Interface variants of a minibinder against a CopY family transcriptional regulator

The target is a CopY family transcriptional regulator from the PVC group.

Target sequence: MKKIAQLSRREREVMDLVFAQGEATLSQILEGMDSPPTRPALRSILTILEGKGQLKHRQEGREFIYQPVHSRAEVGQSTLSRVIGTFFGGSLTQALAAYLSHPQTKLSEEEVTELRRLLDQAKTAKIH

Starting binder: YLAALAAELRDALRSGAMSKSRARIVLSLLIDLAAVYYNDENPSREEEEDSEGFYEIVFEINQRLAQ

Predicted starting complex, target first:
């Protein structure tokens, strides 16, 4: 997806439910919603979400099975990358320096250790 | 509110006053507006009814566009 799609409240409810179930048919989505829309309305929401690149489907027998295109982690990663690219010239170091230089930013010793571990892990992967 | 705009698009498409290609552009704009306007975590009953009507009309439009 080239940009982050904006979702309405109902569209987010549908995405949350499909993420929670992993994959779902239209009927399964209707059964899981507290205040379900009509079937035509839900069909439109599913079509809209596919058009926004949030869902895809496969056919099993006579039913479409909807599943997310990207995991929540993938969406978060792509958003973070865009922010880093847009505001920090693609430099993670500059982004972290800006975040960490704010005087009210506080990291526990555990958080510092985990950050160092993640950086070492990422550095090793890119070298190899 | 947005349901009324969607109904106007549907009617223009049904009457032939608007081409399918232009209707797709207008529908895309309406869908973008819906993402902004239908975003209250505690919507009024009127907003919920408008939202459901909007999506139902979008279904009708999409069916017409698929023909």
């Amino acid at each position: 997806m080239k940009k982050i799609a904006q979702l309405s409240r109902r569209e987010r409810e549908v995405m949350d439910l499909v993420f929670a179930q992993g994959e779902a048919t239209l009927s399964q989505i209707l059964e899981g919603m507290d205040s379900p829309p009509t079937r035509p309305a839900l069909r439109s929401i599913l079509t809209i979400l596919e058009g926004k690149g949030q869902l895809k489907h496969r056919q099993e027998g006579r039913e479409f099975i909807y599943q997310p295109v990207h995991s929540r982690a993938e969406v978060g990663q792509s958003t973070l990358s865009r922010v880093i690219g847009t505001f920090f010239g693609g430099s993670l170091t500059q982004a972290l320096a800006a975040y960490l230089s704010h005087p009210q930013t506080k990291l526990s010793e555990e958080e510092v250790t985990e950050l160092r571990r993640l950086l070492d892990q990422a550095k090793t992967a890119k070298i190899h | 509110y947005l349901a009324a705009l969607a109904a106007e698009l549907r009617d223009a498409l049904r009457s032939g006053a608007m081409s399918k290609s232009r209707a797709r552009i207008v529908l895309s704009l309406l869908i973008d507006l819906a993402a902004v306007y239908y975003n209250d975590e505690n919507p009024s009953r009127e907003e919920e009814e408008d939202s459901e009507g909007f999506y139902e009309i979008v279904f009708e439009i999409n069916q017409r566009l698929a023909q």

All structures and outcomes described here are computed rather than measured, and may not reflect real binding.

The first mutant combines the binder swaps E48L, Y55V and V58T, and its predicted affinity is far lower than that of the starting baseline. Originally, binder Glu48 forms a salt bridge with target Arg9, and binder Val58 rests on target Ser44. Binder Tyr55 hydrogen-bonds to target Ser8 and Glu11 and lies against Ala41, Ser44, Ile45 and Ile48 of a target helix. The mutant cannot be placed reliably, and no single swap can be blamed.

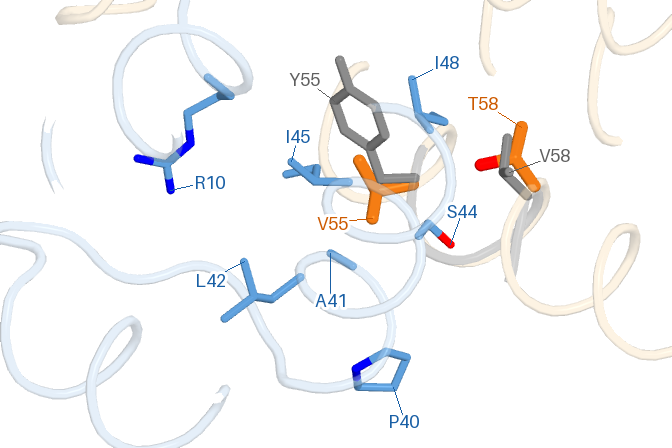
Y55V and V58T overlaid on the baseline pose, with old side chains gray, new ones orange and target residues, including Ala41, Ser44 and Ile48, blue. Dashes in these pictures mark polar contacts in a single prediction; only those that persist from model to model count as bonds in the text.

A35Q brings a large predicted loss of affinity. Ala35, in the binder's second helix, sits against target loop residues Gln6 and Leu7. The mutant's binding mode is uncertain, but glutamine may be too long for so close an approach.

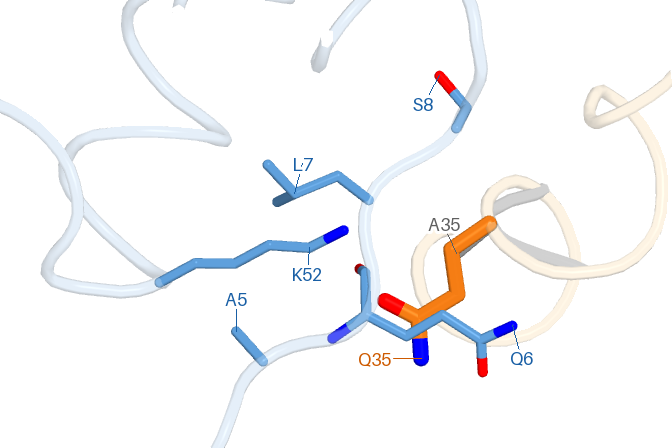
A35Q overlaid on the baseline pose beside target Gln6 and Leu7.

Against the baseline, E52L is predicted to bind far worse. Glu52, in the binder's third helix, touches target Thr38 and hydrogen-bonds to its backbone. A leucine side chain cannot make that bond, which may be why no dependable complex emerges.

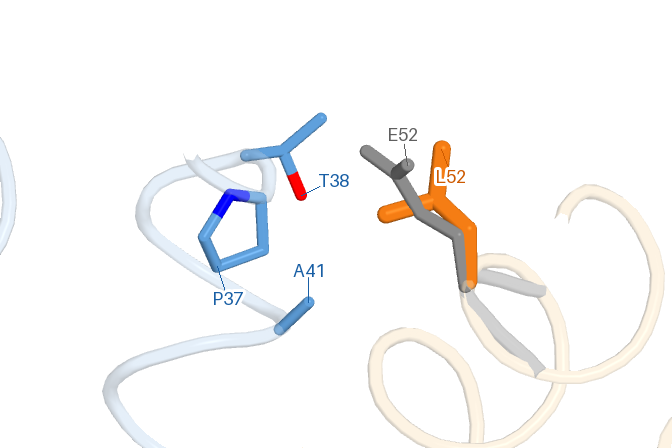
E52L overlaid on the baseline pose near target Pro37, Thr38 and Ala41.

After Y55S, modelled binding moves sharply downward. The new contacts are unresolved, but serine is presumably too short to carry its hydroxyl to target Ser8 and Glu11, and it has no ring to cover the target helix.

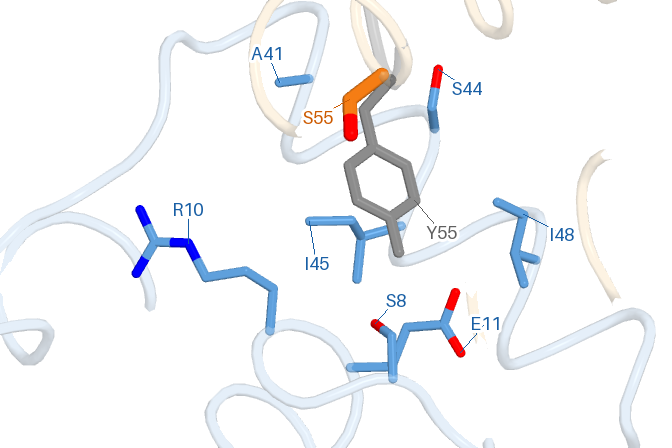
Y55S overlaid on the baseline pose among target Ser8, Glu11, Ser44 and Ile45.

In the mutant carrying A35Y, E41D and Y55R, expected binding is greatly diminished. These swaps enlarge the alanine facing target Gln6 and Leu7, shorten the acid paired with target Arg12, and replace the ring on the target helix with a flexible cation. Any of them could contribute, and there is no trustworthy structure to distinguish them.

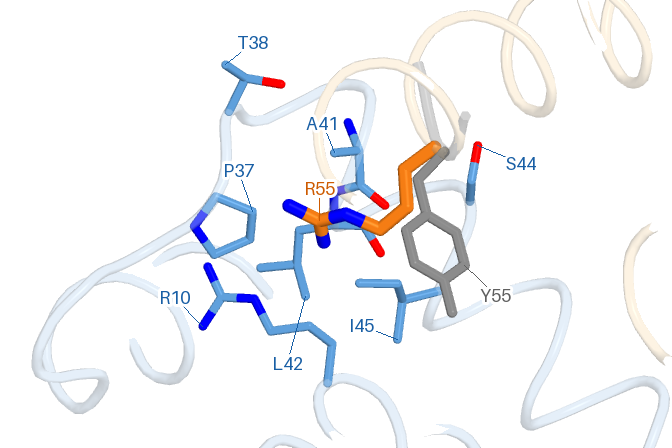
Y55R overlaid on the baseline pose near target Arg10, Ala41 and Ser44.

With P43G, predicted binding goes down steeply. Pro43, in the binder loop between the second and third helices, leans against target Arg9. The mutant has no well-defined placement, perhaps because glycine both removes that surface and loosens the loop.

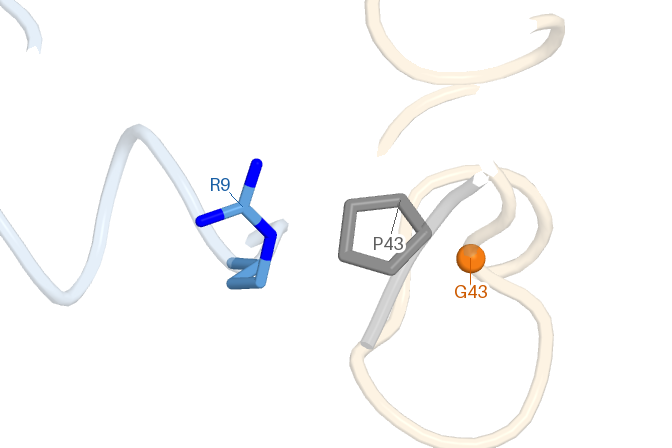
P43G overlaid on the baseline pose beside target Arg9.

For I31R, Y38F and F59L together, computed affinity is far lower than the baseline's. Before the swaps, binder Ile31 meets target Ile48, binder Tyr38 shares a backbone hydrogen bond with target Arg9, and binder Phe59 lies over target Pro40 and Arg43. Poorer nonpolar packing is a plausible cause, although the new geometry is uncertain and the effects cannot be separated.

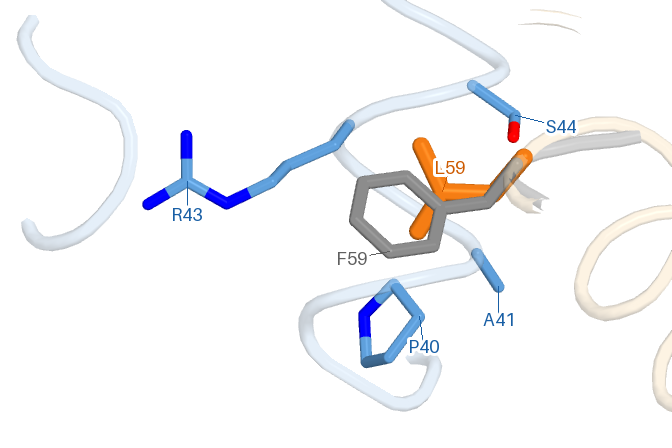
F59L overlaid on the baseline pose near target Pro40, Arg43 and Ser44.

E52Y gives a large loss in predicted affinity. The glutamate that bonds to target Thr38 becomes a bulky, neutral ring, and no reliable arrangement is found. Together with the leucine result, this suggests that added hydrophobic surface is no substitute for the acid.

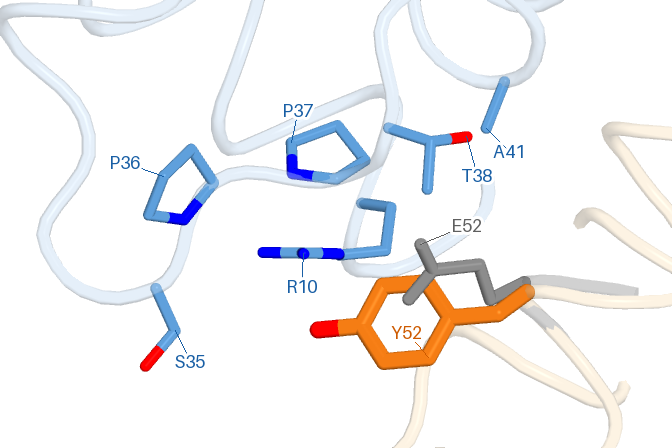
E52Y overlaid on the baseline pose near target Arg10, Pro37 and Thr38.

E41K is expected to bind worse than the baseline. Binder loop residue Glu41 forms a salt bridge with target Arg12, whereas the lysine only grazes target Arg9. Reversing the charge removes the ion pair and probably adds repulsion from this arginine-rich surface.

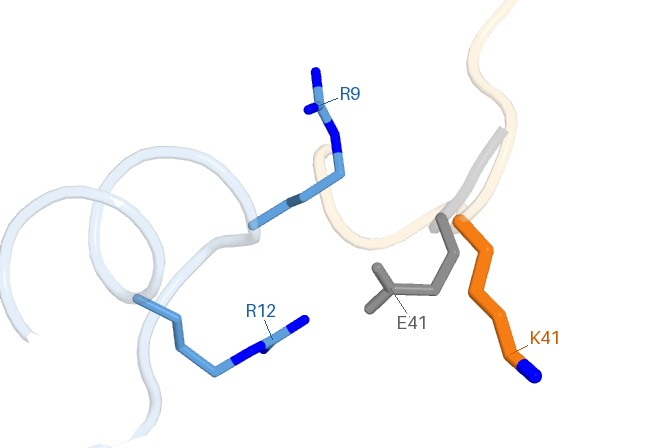
E41K with target Arg9 and Arg12.

After E52D, modelled binding moves upward. The shorter acid trades its contacts with target Thr38 for a salt bridge to target Arg10 and packing against target Pro37. Binder Glu48 also gains a salt bridge to that arginine, and binder Tyr55 now rests against it. Engaging it appears to outweigh the hydrogen bonds lost between binder Asn39 and the target Leu7 backbone, and between the binder Asp40 backbone and target Arg9. This mutant becomes the baseline.

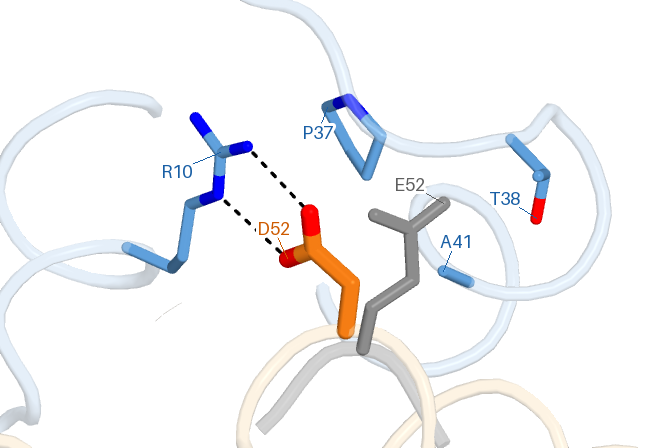
E52D with target Arg10, Pro37 and Thr38.

With A35Y alone, predicted binding is greatly diminished. The tyrosine still touches target Gln6 and Leu7, so the contacts alone do not explain the drop. As with glutamine, the likely difficulty is fitting a larger side chain where the two chains come close.

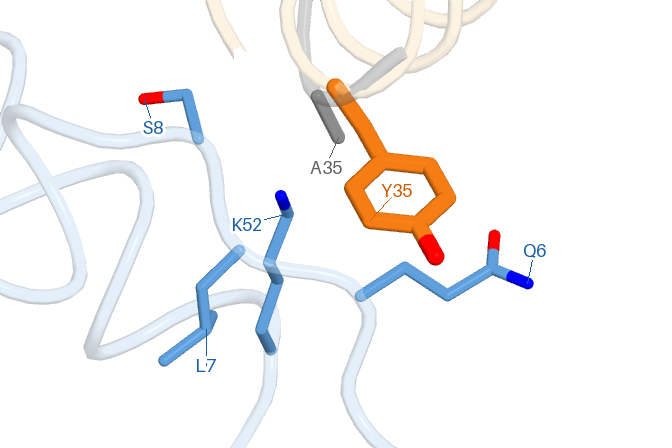
A35Y with target Gln6, Leu7 and Lys52.

Expected binding goes down with Y38A. The backbone hydrogen bond to target Arg9 survives, leaving no lost contact to account for the result. The ring may instead help shape the binder's own loop.

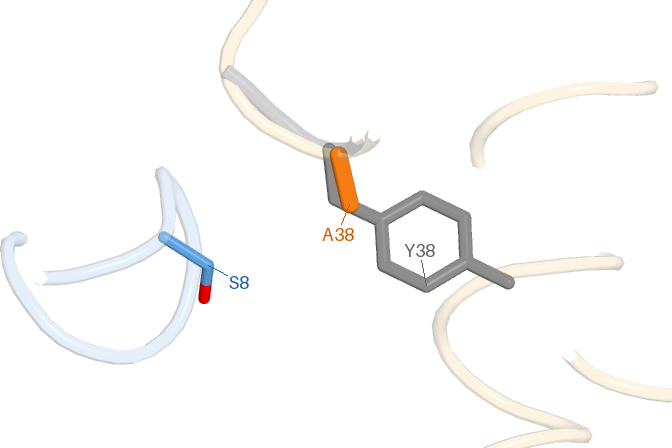
Y38A with target Ser8.

The mutant combining A3R, E48Q and G53E has higher predicted affinity than the baseline. Binder Gln48 gives up the salt bridges to target Arg9 and Arg10, but hydrogen-bonds to the former and still lies against the latter. Binder Tyr55 loses its contact with target Arg10, and binder positions 3 and 53 make no persistent target contact before or after. These contacts offer no clear reason for the gain. All three swaps pass into the baseline.

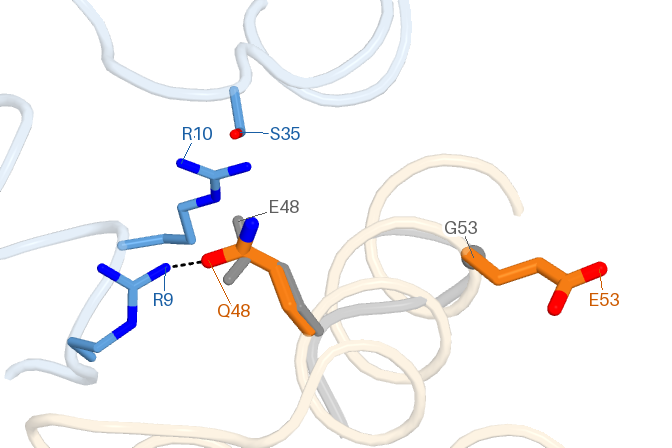
E48Q and G53E with target Arg9, Arg10 and Ser35.

Y38W, D40Y and D52I together bring a large predicted loss of affinity. In the baseline, binder Tyr38 bonds through its backbone to target Arg9, which binder Asp40 only brushes, while binder Asp52 pairs with target Arg10. Removing acids and adding bulk beside these arginines is plausibly unfavorable, but the mutant's position is unresolved and the individual effects are unknown.

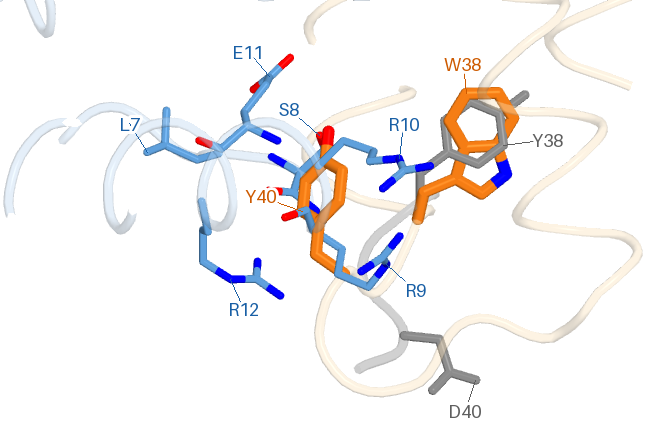
D40Y and Y38W overlaid on the baseline pose near target Ser8, Arg9 and Arg12.

The reversion Q48E is predicted to be roughly equivalent to the baseline. Glutamate restores the salt bridges to target Arg9 and Arg10 and adds a hydrogen bond to target Ser35, while binder Tyr55 again touches target Arg10. The cost of stripping water from a charged group may offset these additions. The result suggests that the earlier gain owes more to A3R, G53E or both than to E48Q. The baseline keeps Gln48.

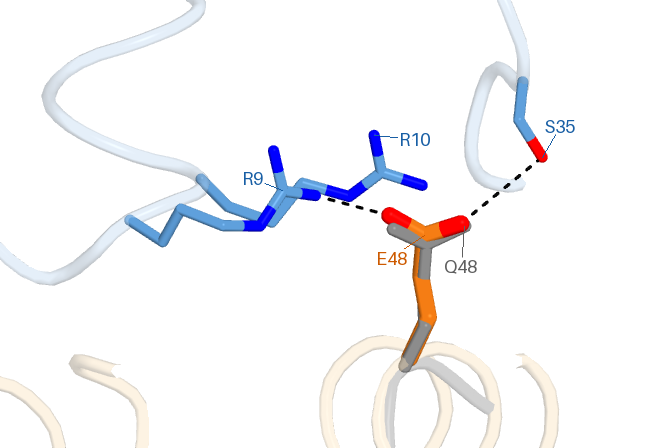
Q48E with target Arg9, Arg10 and Ser35.

After D52G, computed binding moves far downward. Glycine has no side chain to pair with target Arg10 or rest on target Pro37, and it may also weaken the binder's third helix. No convincing complex is obtained to separate these possibilities.

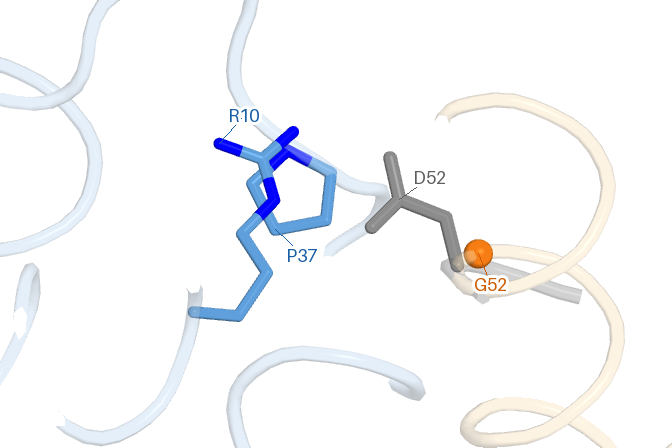
D52G overlaid on the baseline pose near target Arg10 and Pro37.

In mutant L2P, predicted binding is enhanced. Neither residue makes a lasting target contact from this position at the start of the binder's first helix, so the interface does not explain the gain. Proline is often tolerated in a helix's opening turn, where its missing amide hydrogen matters little. The swap is retained.

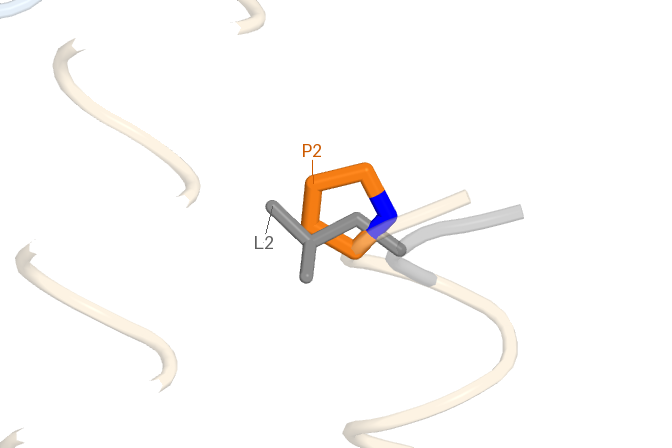
L2P, with no target residue close enough to be drawn.

The best design of the series carries L2P, A3R, E48Q, E52D and G53E. It is predicted to bind far better than the starting binder, and its interface is modelled with confidence.

Final binder: YPRALAAELRDALRSGAMSKSRARIVLSLLIDLAAVYYNDENPSREEQEDSDEFYEIVFEINQRLAQ

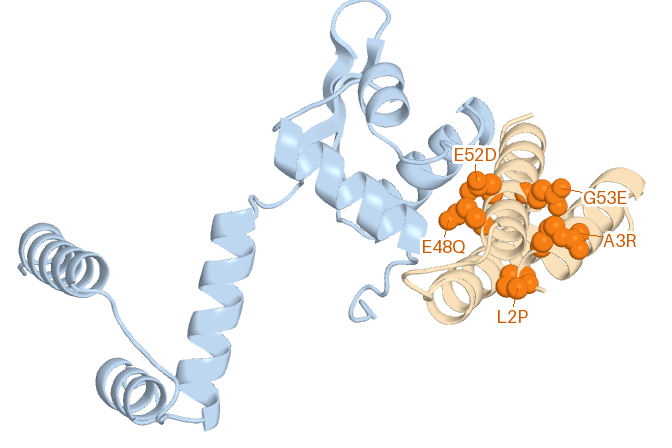
The whole final complex, with the target pale blue, the binder pale orange and side chains that differ from the start as orange spheres.

The predictions favor a binder that meets target Arg9, Arg10 and Arg12 with acidic and polar side chains. Binder position 52 does best with aspartate, which pairs with target Arg10, ahead of glutamate and far ahead of leucine, tyrosine or glycine. Binder Glu41 suits target Arg12, while binder position 48 accepts glutamine and glutamate about equally. In the final model, binder Asp32 also forms a salt bridge with target Lys3, although no swap tests it.

Beside this charged patch, the predictions favor tyrosine at binder position 55, which combines packing on the target helix with hydrogen bonds to target Ser8 and Glu11. They also favor the binder's small Ala35, and Tyr38 and Pro43 in its loop. Binder Ile31, Val58 and Phe59 supply further nonpolar packing, and binder Asn39 and Glu56 add hydrogen bonds, but none of these is tested alone. The changes to avoid in the binder, on this computed evidence, are bulk at position 35, positive charge at 41, loss of the acid at 52, and trimming the side chains at 38, 43 or 55.